Biochemist: The starting design is an antibody Fv against a clostridial aspartate dehydrogenase, possibly just one domain. How does it sit?

Target: MAFFKKVPAVSYDPATQEPAVRRSICTGEMTVGFIDRRTGQFHDLRRVDGPKELEEFRKSVGGAEIKTIY

Starting design: VH: EVQLQQSGPELVKPGASVKISCKTSGYTSTNYDMYWVKQSLGKSLEWIGGNDTGTNRITYKQFFKGKATLTVDKSSSTAYMELRSLTSEDSAVYYCARVEKYDEDIREFWGQGTSVTVSS VL: DIVMTQSQKFMSTSVGDRVSVTCKSSQNVEDGVAWYQQKPGQSPKALIYSASTRFSGVPDHFTGSGSGTDFTLTISNVQSADLAEYFCQQASWGQVTFGGGTKLEIK

Backbone model:
């Protein structure tokens, strides 16, 4: 049996949640999370401190497009 | 409209501390960043650090860790920067700046500056 | 640290001219660049963010351009009120760095 491993996968519902990154205008600090598709509210998951950590988030959501918001 | 009013000039001796205030008046967002900038005479701007008031996260430029302490009092809409162990190299004009995202609009406001002079 | 270099410290121009202030970053900052104006005796004023987006109330004769490492502030139809020092600033990954400034003199 083959293991399908994508570590760390984040459980989310694509029908109601959109993966996104918020970038601070002031500092360029980035926080990854999800936009609630119904309300438009951003719900943060964690800060990312470099391109590698951002790519880890992208992989954790299955390579879905990541919307940048401010 | 929105204005940032900083406390007045400081003339102090080496080794002292100062605490600069930055009060926001006018209509403001509940989520904003405050940051502080140093400008020595005839020199460029140096970012000291910032305070994200939504998360209470404080970030400092490494050079200013241990020199500067940033705080915010949300009830009075006032941000503070304390500078400790002052030397003549700390003599500068210090600015506060406030960045707000209000709906789809990004706004940035600057205080008038606070002159700090450190003399023996 | 990311270094922002404004190679021209001083520029002189005439009313009605077009002038371009340049800024280079030591590494890729994507569009995370802002431009500031500081008139003599005044605090800085924000002009541009995200490389090319004007802040509200900023005259449209200020135009920002560039991405990655090379950035330009263009001032079209220069006016005497544009006498100021202009700074670029990068903000990436929680770090903020200003350029050394470019003083614009109007003949």
């Amino acid at each position: 049996m083959a293991f399908f491993k994508k570590v760390p996968a984040v459980s989310y519902d694509p029908a109601t949640q959109e993966p996104a990154v918020r970038r601070s205008i002031c500092t360029g600090e980035m926080t990854v999370g999800f936009i609630d598709r119904r309300t438009g509210q951003f719900h943060d998951l964690r800060r990312v401190d470099g391109p590698k950590e951002l790519e880890e988030f992208r992989k954790s959501v299955g390579g879905a497009e990541i919307k940048t918001i401010y | 409209e929105v204005q940032l009013q900083q406390s007045g000039p400081e003339l102090v001796k080496p080794g002292a501390s100062v605490k600069i205030s930055c009060k926001t008046s006018g209509y403001t967002s509940t989520n904003y960043d405050m940051y502080w900038v140093k400008q020595s005479l005839g020199k460029s701007l140096e970012w000291i650090g910032g305070n994200d008031t939504g998360t209470n996260r404080i970030t400092y430029k490494q050079f200013f860790k241990g020199k500067a302490t940033l705080t915010v009092d949300k009830s009075s809409s006032t941000a503070y920067m304390e500078l400790r162990s002052l030397t003549s190299e700390d003599s500068a004009v210090y600015y506060c700046a406030r960045v707000e995202k209000y709906d789809e609009d990004i706004r940035e406001f600057w205080g008038q500056g606070t002159s700090v002079t450190v003399s023996s | 640290d990311i270094v922002m270099t404004q190679s021209q410290k001083f520029m002189s121009t005439s009313v009605g001219d077009r002038v371009s202030v340049t800024c280079k970053s030591s590494q890729n900052v994507e569009d995370g660049v802002a431009w500031y104006q500081q008139k003599p005796g005044q605090s800085p004023k924000a002009l541009i963010y995200s490389a090319s987006t004007r802040f509200s109330g900023v005259p449209d004769h200020f135009t920002g351009s560039g991405s990655g490492t090379d950035f330009t502030l263009t001032i079209s139809n220069v006016q005497s009120a544009d006498l100021a020092e202009y700074f670029c600033q990068q903000a990436s990954w929680g770090q903020v760095t200003f350029g050394g400034g470019t003083k614009l003199e109007i003949k």

Structural biologist: It surrounds the target's Ile25–Thr27 loop, with light Trp93 lying against Met30, Val48 through Pro51, and Leu54. Numbering is sequential along each chain. All structures and outcomes here are predictions, and experiments might disagree.

Biochemist: With aspartate in place of light Gly32, what happens to binding?

Structural biologist: Predicted binding decreases. Gly32 grazes the target's Arg23, but although aspartate could pair with arginine, the variant has no reliable placement.

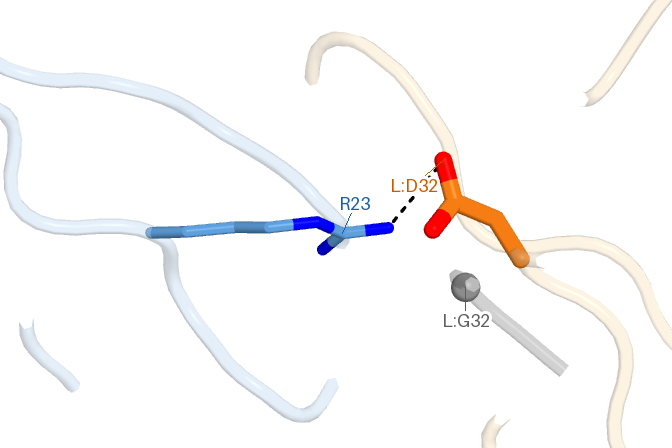
Aspartate replacing light Gly32 near Arg23, with old side chains gray, new ones orange and target residues blue. Throughout, dashed lines are the polar contacts of just the one model drawn; only those that persist from model to model count as bonds in the text.

Biochemist: Suppose we put asparagine in place of heavy Ile106, proline in place of light Ala91 and arginine in place of light Trp93?

Structural biologist: Predicted binding weakens, and the pose becomes uncertain. In the parent, Ile106 meets the target's Ile25, Ala91's backbone bonds to Arg23, and Trp93 covers a largely nonpolar patch. Any of the three mutations could be responsible.

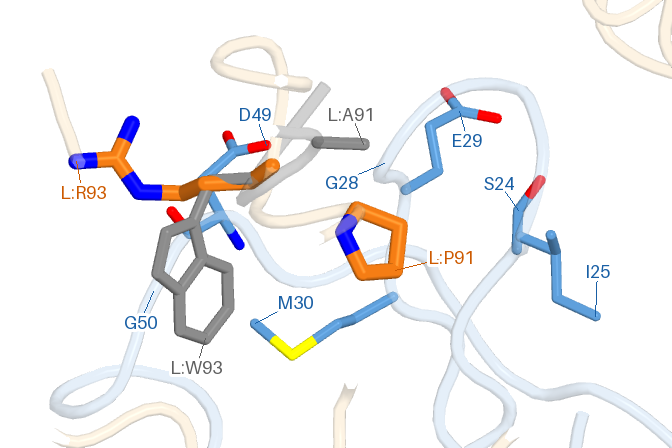
Light Arg93 and Pro91, with target Ser24, Ile25 and Gly28–Met30.

Biochemist: Does tryptophan in place of heavy Lys101 give a tighter hold?

Structural biologist: No, the modelled grip loosens. Lysine rests against the target's Tyr70 and hydrogen-bonds to its backbone. The variant finds no dependable pose, perhaps because a rigid ring cannot match that reach.

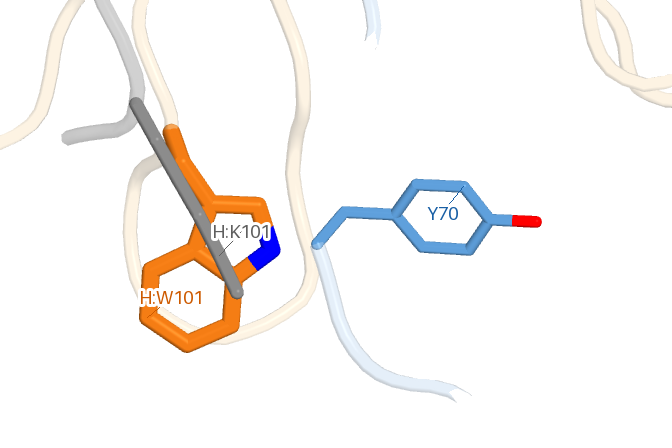
Tryptophan replacing heavy Lys101, with target Tyr70.

Biochemist: Do alanines in place of light Gly32 and Ser92 raise, lower or preserve binding?

Structural biologist: They raise predicted binding greatly, making this the new parent. Both alanines only brush the target, near Met30, and Ser92's bonds to Arg23 and Thr27 disappear. Elsewhere, heavy Trp47 bonds to the target's Cys26 backbone, light Asn28 reaches Pro51 and light Tyr49 meets Tyr70. The pair may allow better seating, but I can't credit either alone.

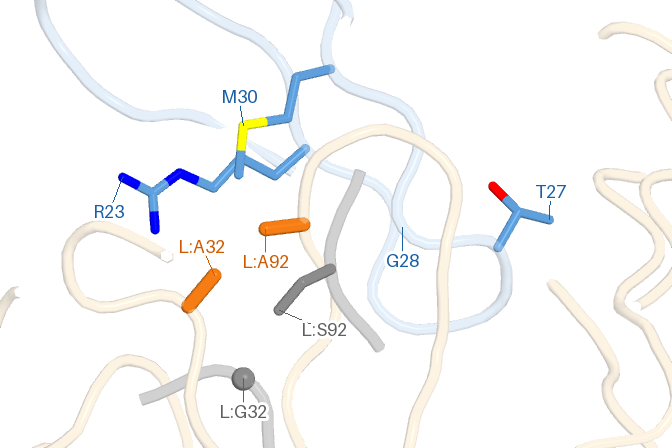
Light Ala32 and Ala92, with target Arg23, Thr27, Gly28 and Met30.

Biochemist: Is the variant with leucine in place of heavy Asp33 worse than the parent?

Structural biologist: Yes, far worse in the prediction, with no trustworthy pose. Aspartate sits against the target's Cys26, and its short, polar side chain may suit that spot better.

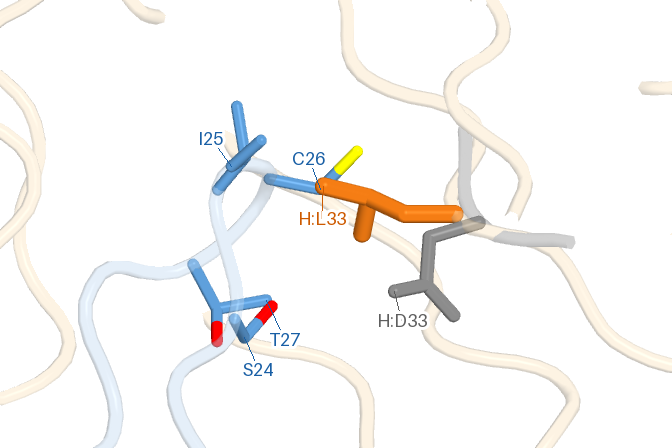
Heavy Leu33 laid onto the parent's pose, with target Ser24–Thr27.

Biochemist: What happens with tyrosine in place of heavy Asp33 and serine in place of heavy Gly50?

Structural biologist: Computed binding decreases. Tyrosine spreads across the target's Ser24–Cys26, while serine, like glycine, skims Cys26 and Thr27. The pose shifts, gaining a salt bridge from light Glu30 to Arg23 but losing heavy Trp47's bond and heavy Val99's contact with Cys26.

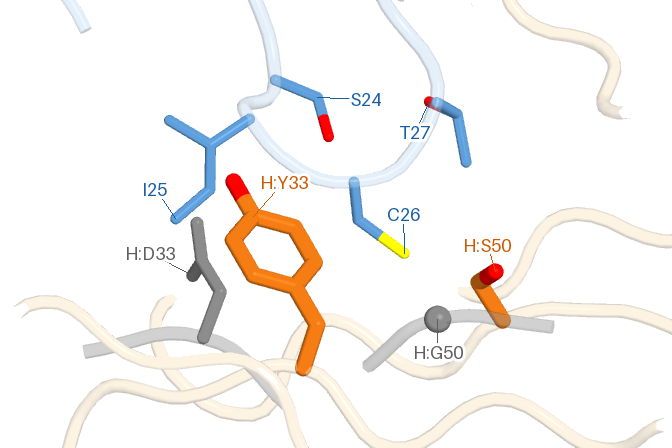
Heavy Tyr33 and Ser50, with target Ser24–Thr27.

Biochemist: Suppose we put methionine in place of heavy Glu108 and tyrosine in place of light Asn28?

Structural biologist: Predicted binding weakens sharply, with no settled pose. Glu108 hardly reaches the target's Ile25, whereas Asn28 leans on Pro51. Tyrosine might crowd that helix, though neither mutation is tested separately.

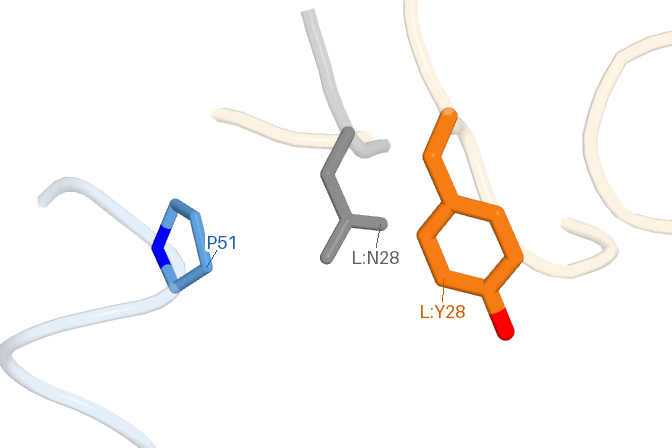
Tyrosine replacing light Asn28, with target Pro51.

Biochemist: Does the hold tighten with isoleucine in place of heavy Asp33, glutamine in place of heavy Gly50 and leucine in place of light Ala92?

Structural biologist: No, the modelled grip loosens drastically, and placement is unreliable. All three positions border the target's Cys26–Met30 stretch, where the added bulk may not fit.

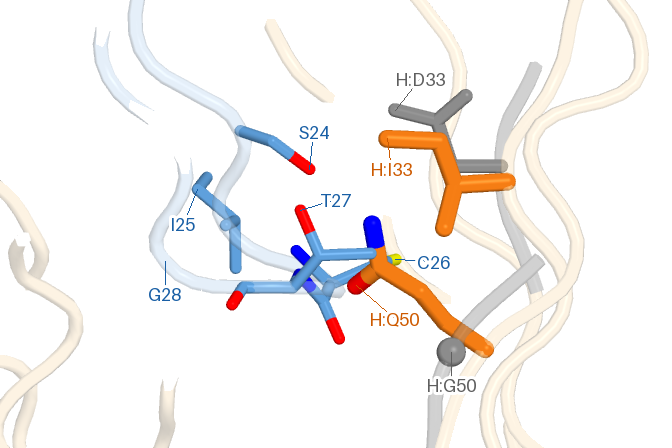
Heavy Gln50 and Ile33 laid onto the parent's pose, with target Ser24–Gly28.

Biochemist: Does tyrosine in place of light Ala92 raise, lower or preserve binding?

Structural biologist: It lowers predicted binding greatly, leaving no credible pose. Alanine only grazes the target's Gly28 and Met30, but there may be little room for a ring.

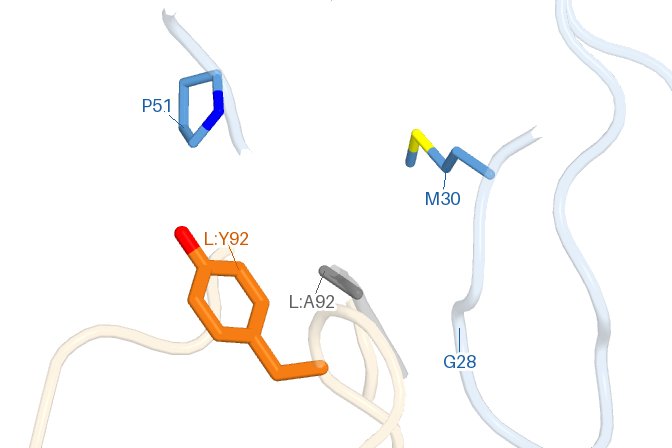
Tyrosine replacing light Ala92, with target Gly28, Met30 and Pro51.

Biochemist: Is binding worse with phenylalanine in place of heavy Tyr35, tyrosine in place of heavy Gly50 and lysine in place of light Tyr49?

Structural biologist: Yes, far worse as modelled, and the pose is doubtful. Tyr35 and Gly50 border the target's Cys26, while Tyr49 meets Tyr70. Crowding the loop or losing that aromatic contact could each hurt.

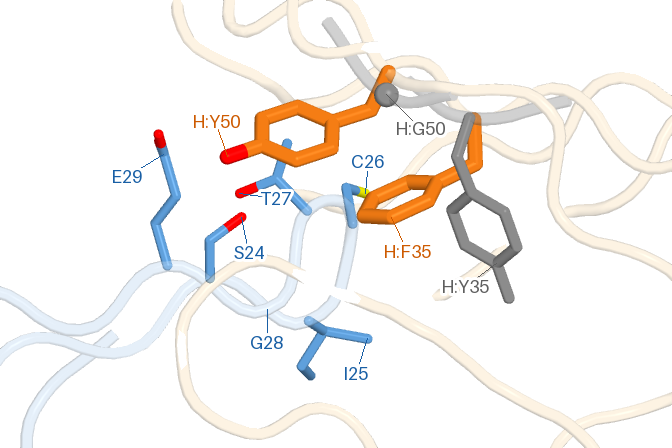
Heavy Tyr50 and Phe35 laid onto the parent's pose, with target Ser24–Glu29.

Biochemist: What happens with isoleucine in place of light Gly94?

Structural biologist: Predicted binding drops steeply, with no convincing placement. Gly94 bonds backbone to backbone with the target's Gly28, and a branched side chain probably hinders that close approach.

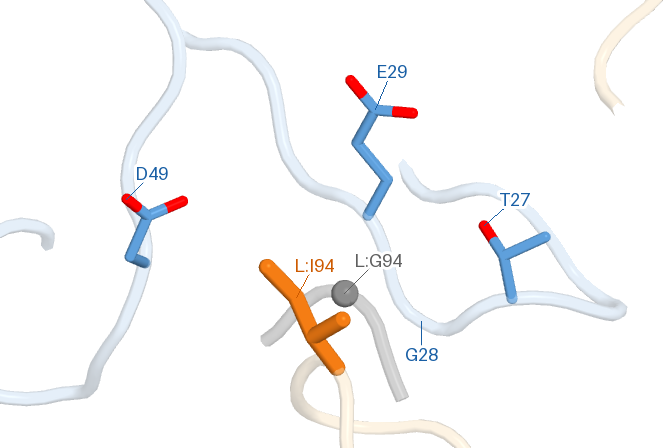
Isoleucine replacing light Gly94, with target Thr27–Glu29 and Asp49.

Biochemist: Suppose we put arginine in place of heavy Asp33, aspartate in place of heavy Val99 and glycine in place of light Ala92?

Structural biologist: Predicted binding weakens severely, and no clear pose emerges. Asp33 and Val99 meet the target's Cys26, and Val99 also Ile25. Charge in valine's nonpolar niche is one suspect, alongside arginine's bulk and glycine's flexibility.

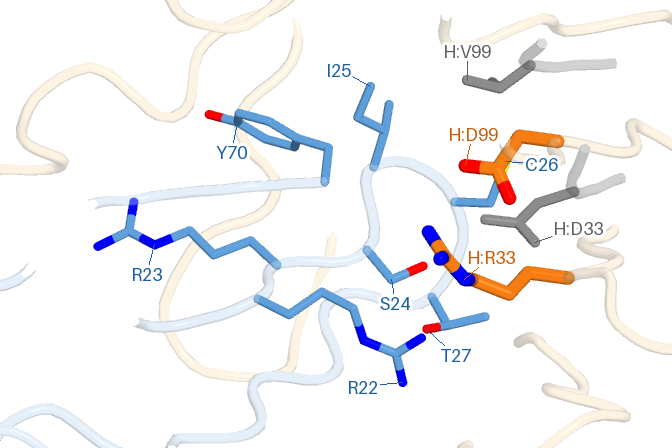
Heavy Arg33 and Asp99, with target Arg22–Thr27 and Tyr70.

Biochemist: Does the hold tighten with valine in place of heavy Ile106, serine in place of light Asp31 and isoleucine in place of light Tyr49?

Structural biologist: No, the modelled grip is far looser. Val106 and Ile49 both contact the target's Ile25 and Tyr70, but serine gives up Asp31's salt bridge to Arg23. That loss is a plausible cause, though it isn't isolated.

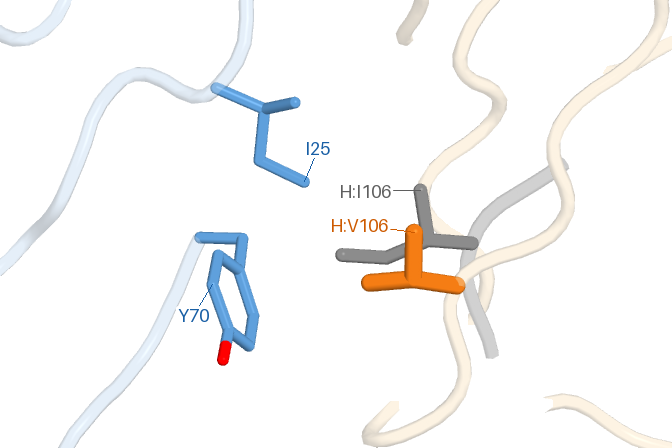
Valine replacing heavy Ile106, with target Ile25 and Tyr70.

Biochemist: Does asparagine in place of heavy Met34 raise, lower or preserve binding?

Structural biologist: It raises predicted binding, and this variant becomes the parent. Both residues merely skim the target's Cys26, so the contacts don't explain the gain.

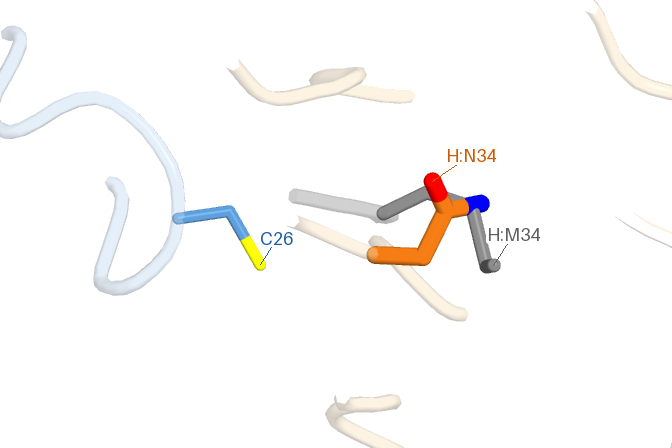
Asparagine replacing heavy Met34, with target Cys26.

Biochemist: Is binding worse with asparagine in place of heavy Asp52, histidine in place of heavy Gly54 and leucine in place of heavy Ile106?

Structural biologist: No, it's predicted to be better, and all three carry forward. Position 52 trades a salt bridge with the target's Arg22 for a hydrogen bond to Glu29, while His54 lies against Arg22 and bonds to it. Leu106 keeps the Tyr70 contact but leaves Ile25, which light Tyr49 picks up. Engaging both charged residues may help, though the credit is shared.

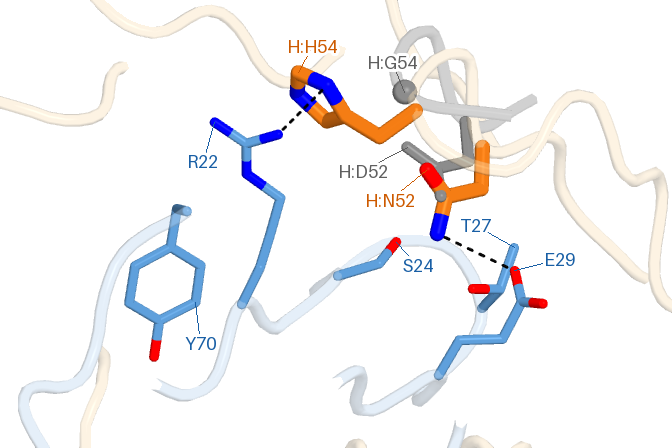
Heavy Asn52 and His54, with target Arg22, Ser24 and Glu29.

Biochemist: What happens with phenylalanine in place of heavy Leu106, arginine in place of light Asn28 and histidine in place of light Asp31?

Structural biologist: Computed binding decreases. Phenylalanine reaches the target's Ile25 as well as Tyr70, but Asn28's contact with Pro51 and Asp31's bridge to Arg23 vanish, as does light Ser50's bond to Tyr70. Those losses probably outweigh the gain.

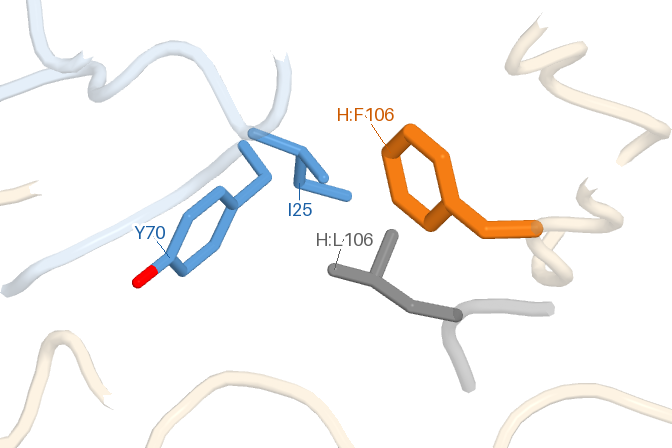
Phenylalanine replacing heavy Leu106, with target Ile25 and Tyr70.

Biochemist: Suppose we put phenylalanine in place of heavy Asn34?

Structural biologist: Little change is predicted, so asparagine stays. Either residue hardly reaches the target's Cys26, and their similar showing suggests that polarity isn't what matters here.

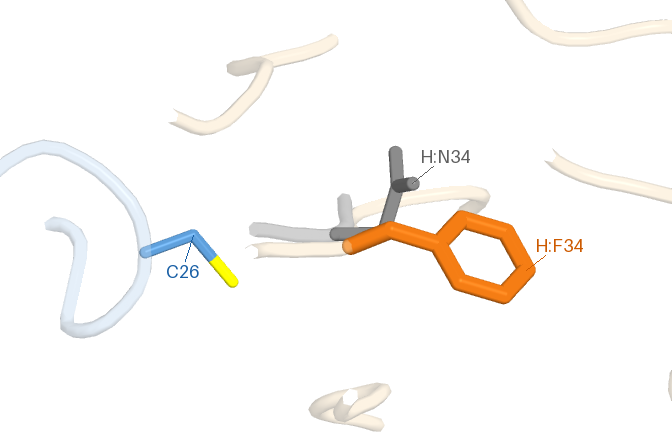
Phenylalanine replacing heavy Asn34, with target Cys26.

Biochemist: Does the hold tighten with valine in place of heavy Tyr35, glutamate in place of heavy Arg57 and threonine in place of light Ser50?

Structural biologist: No, the modelled grip loosens. Valine keeps the contact with the target's Cys26, and threonine the bond to Tyr70. But Arg57's salt bridge to Glu29 goes, along with heavy Thr55's bond there. Reversing the charge beside Glu29 is my main suspect.

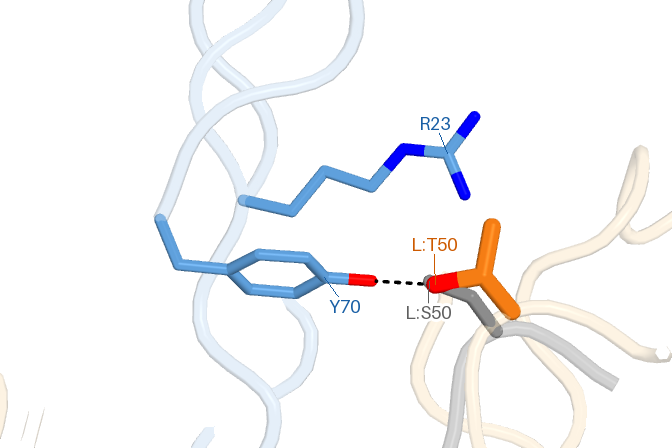
Threonine replacing light Ser50, with target Arg23 and Tyr70.

Biochemist: Which design comes out best?

Structural biologist: The one with light Ala32 and Ala92 and heavy Asn34, Asn52, His54 and Leu106. Its interface is confidently modelled, and its predicted binding far exceeds the starting design's.

Its sequence: VH: EVQLQQSGPELVKPGASVKISCKTSGYTSTNYDNYWVKQSLGKSLEWIGGNNTHTNRITYKQFFKGKATLTVDKSSSTAYMELRSLTSEDSAVYYCARVEKYDEDLREFWGQGTSVTVSS VL: DIVMTQSQKFMSTSVGDRVSVTCKSSQNVEDAVAWYQQKPGQSPKALIYSASTRFSGVPDHFTGSGSGTDFTLTISNVQSADLAEYFCQQAAWGQVTFGGGTKLEIK

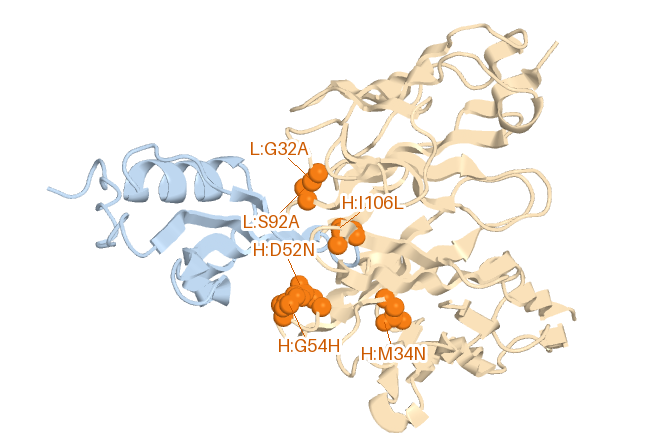
The final complex, with target pale blue, binder pale orange and side chains that differ from the start as orange spheres.

Biochemist: So what does this target want?

Structural biologist: The predictions favor a close fit around its Ile25–Gly28 loop, from heavy Asp33, Tyr35, Trp47 and Val99 and backbone bonds at light 93–95. They favor small residues at light 32, 92 and 94, light Trp93's broad ring over the Met30 patch, and nonpolar surfaces from light Tyr49 and heavy Leu106 against Tyr70.

Around that core, the best model pairs acidic light Asp31 with the target's Arg23, heavy His54 with Arg22, and heavy Asn52 and basic Arg57 with Glu29, though that evidence comes from combined mutations. The predictions argue against replacing heavy Asp33 with anything bulky, adding large side chains at light 92 or 94, and probably enlarging heavy Gly50 or giving up the salt bridges to Arg23 and Glu29.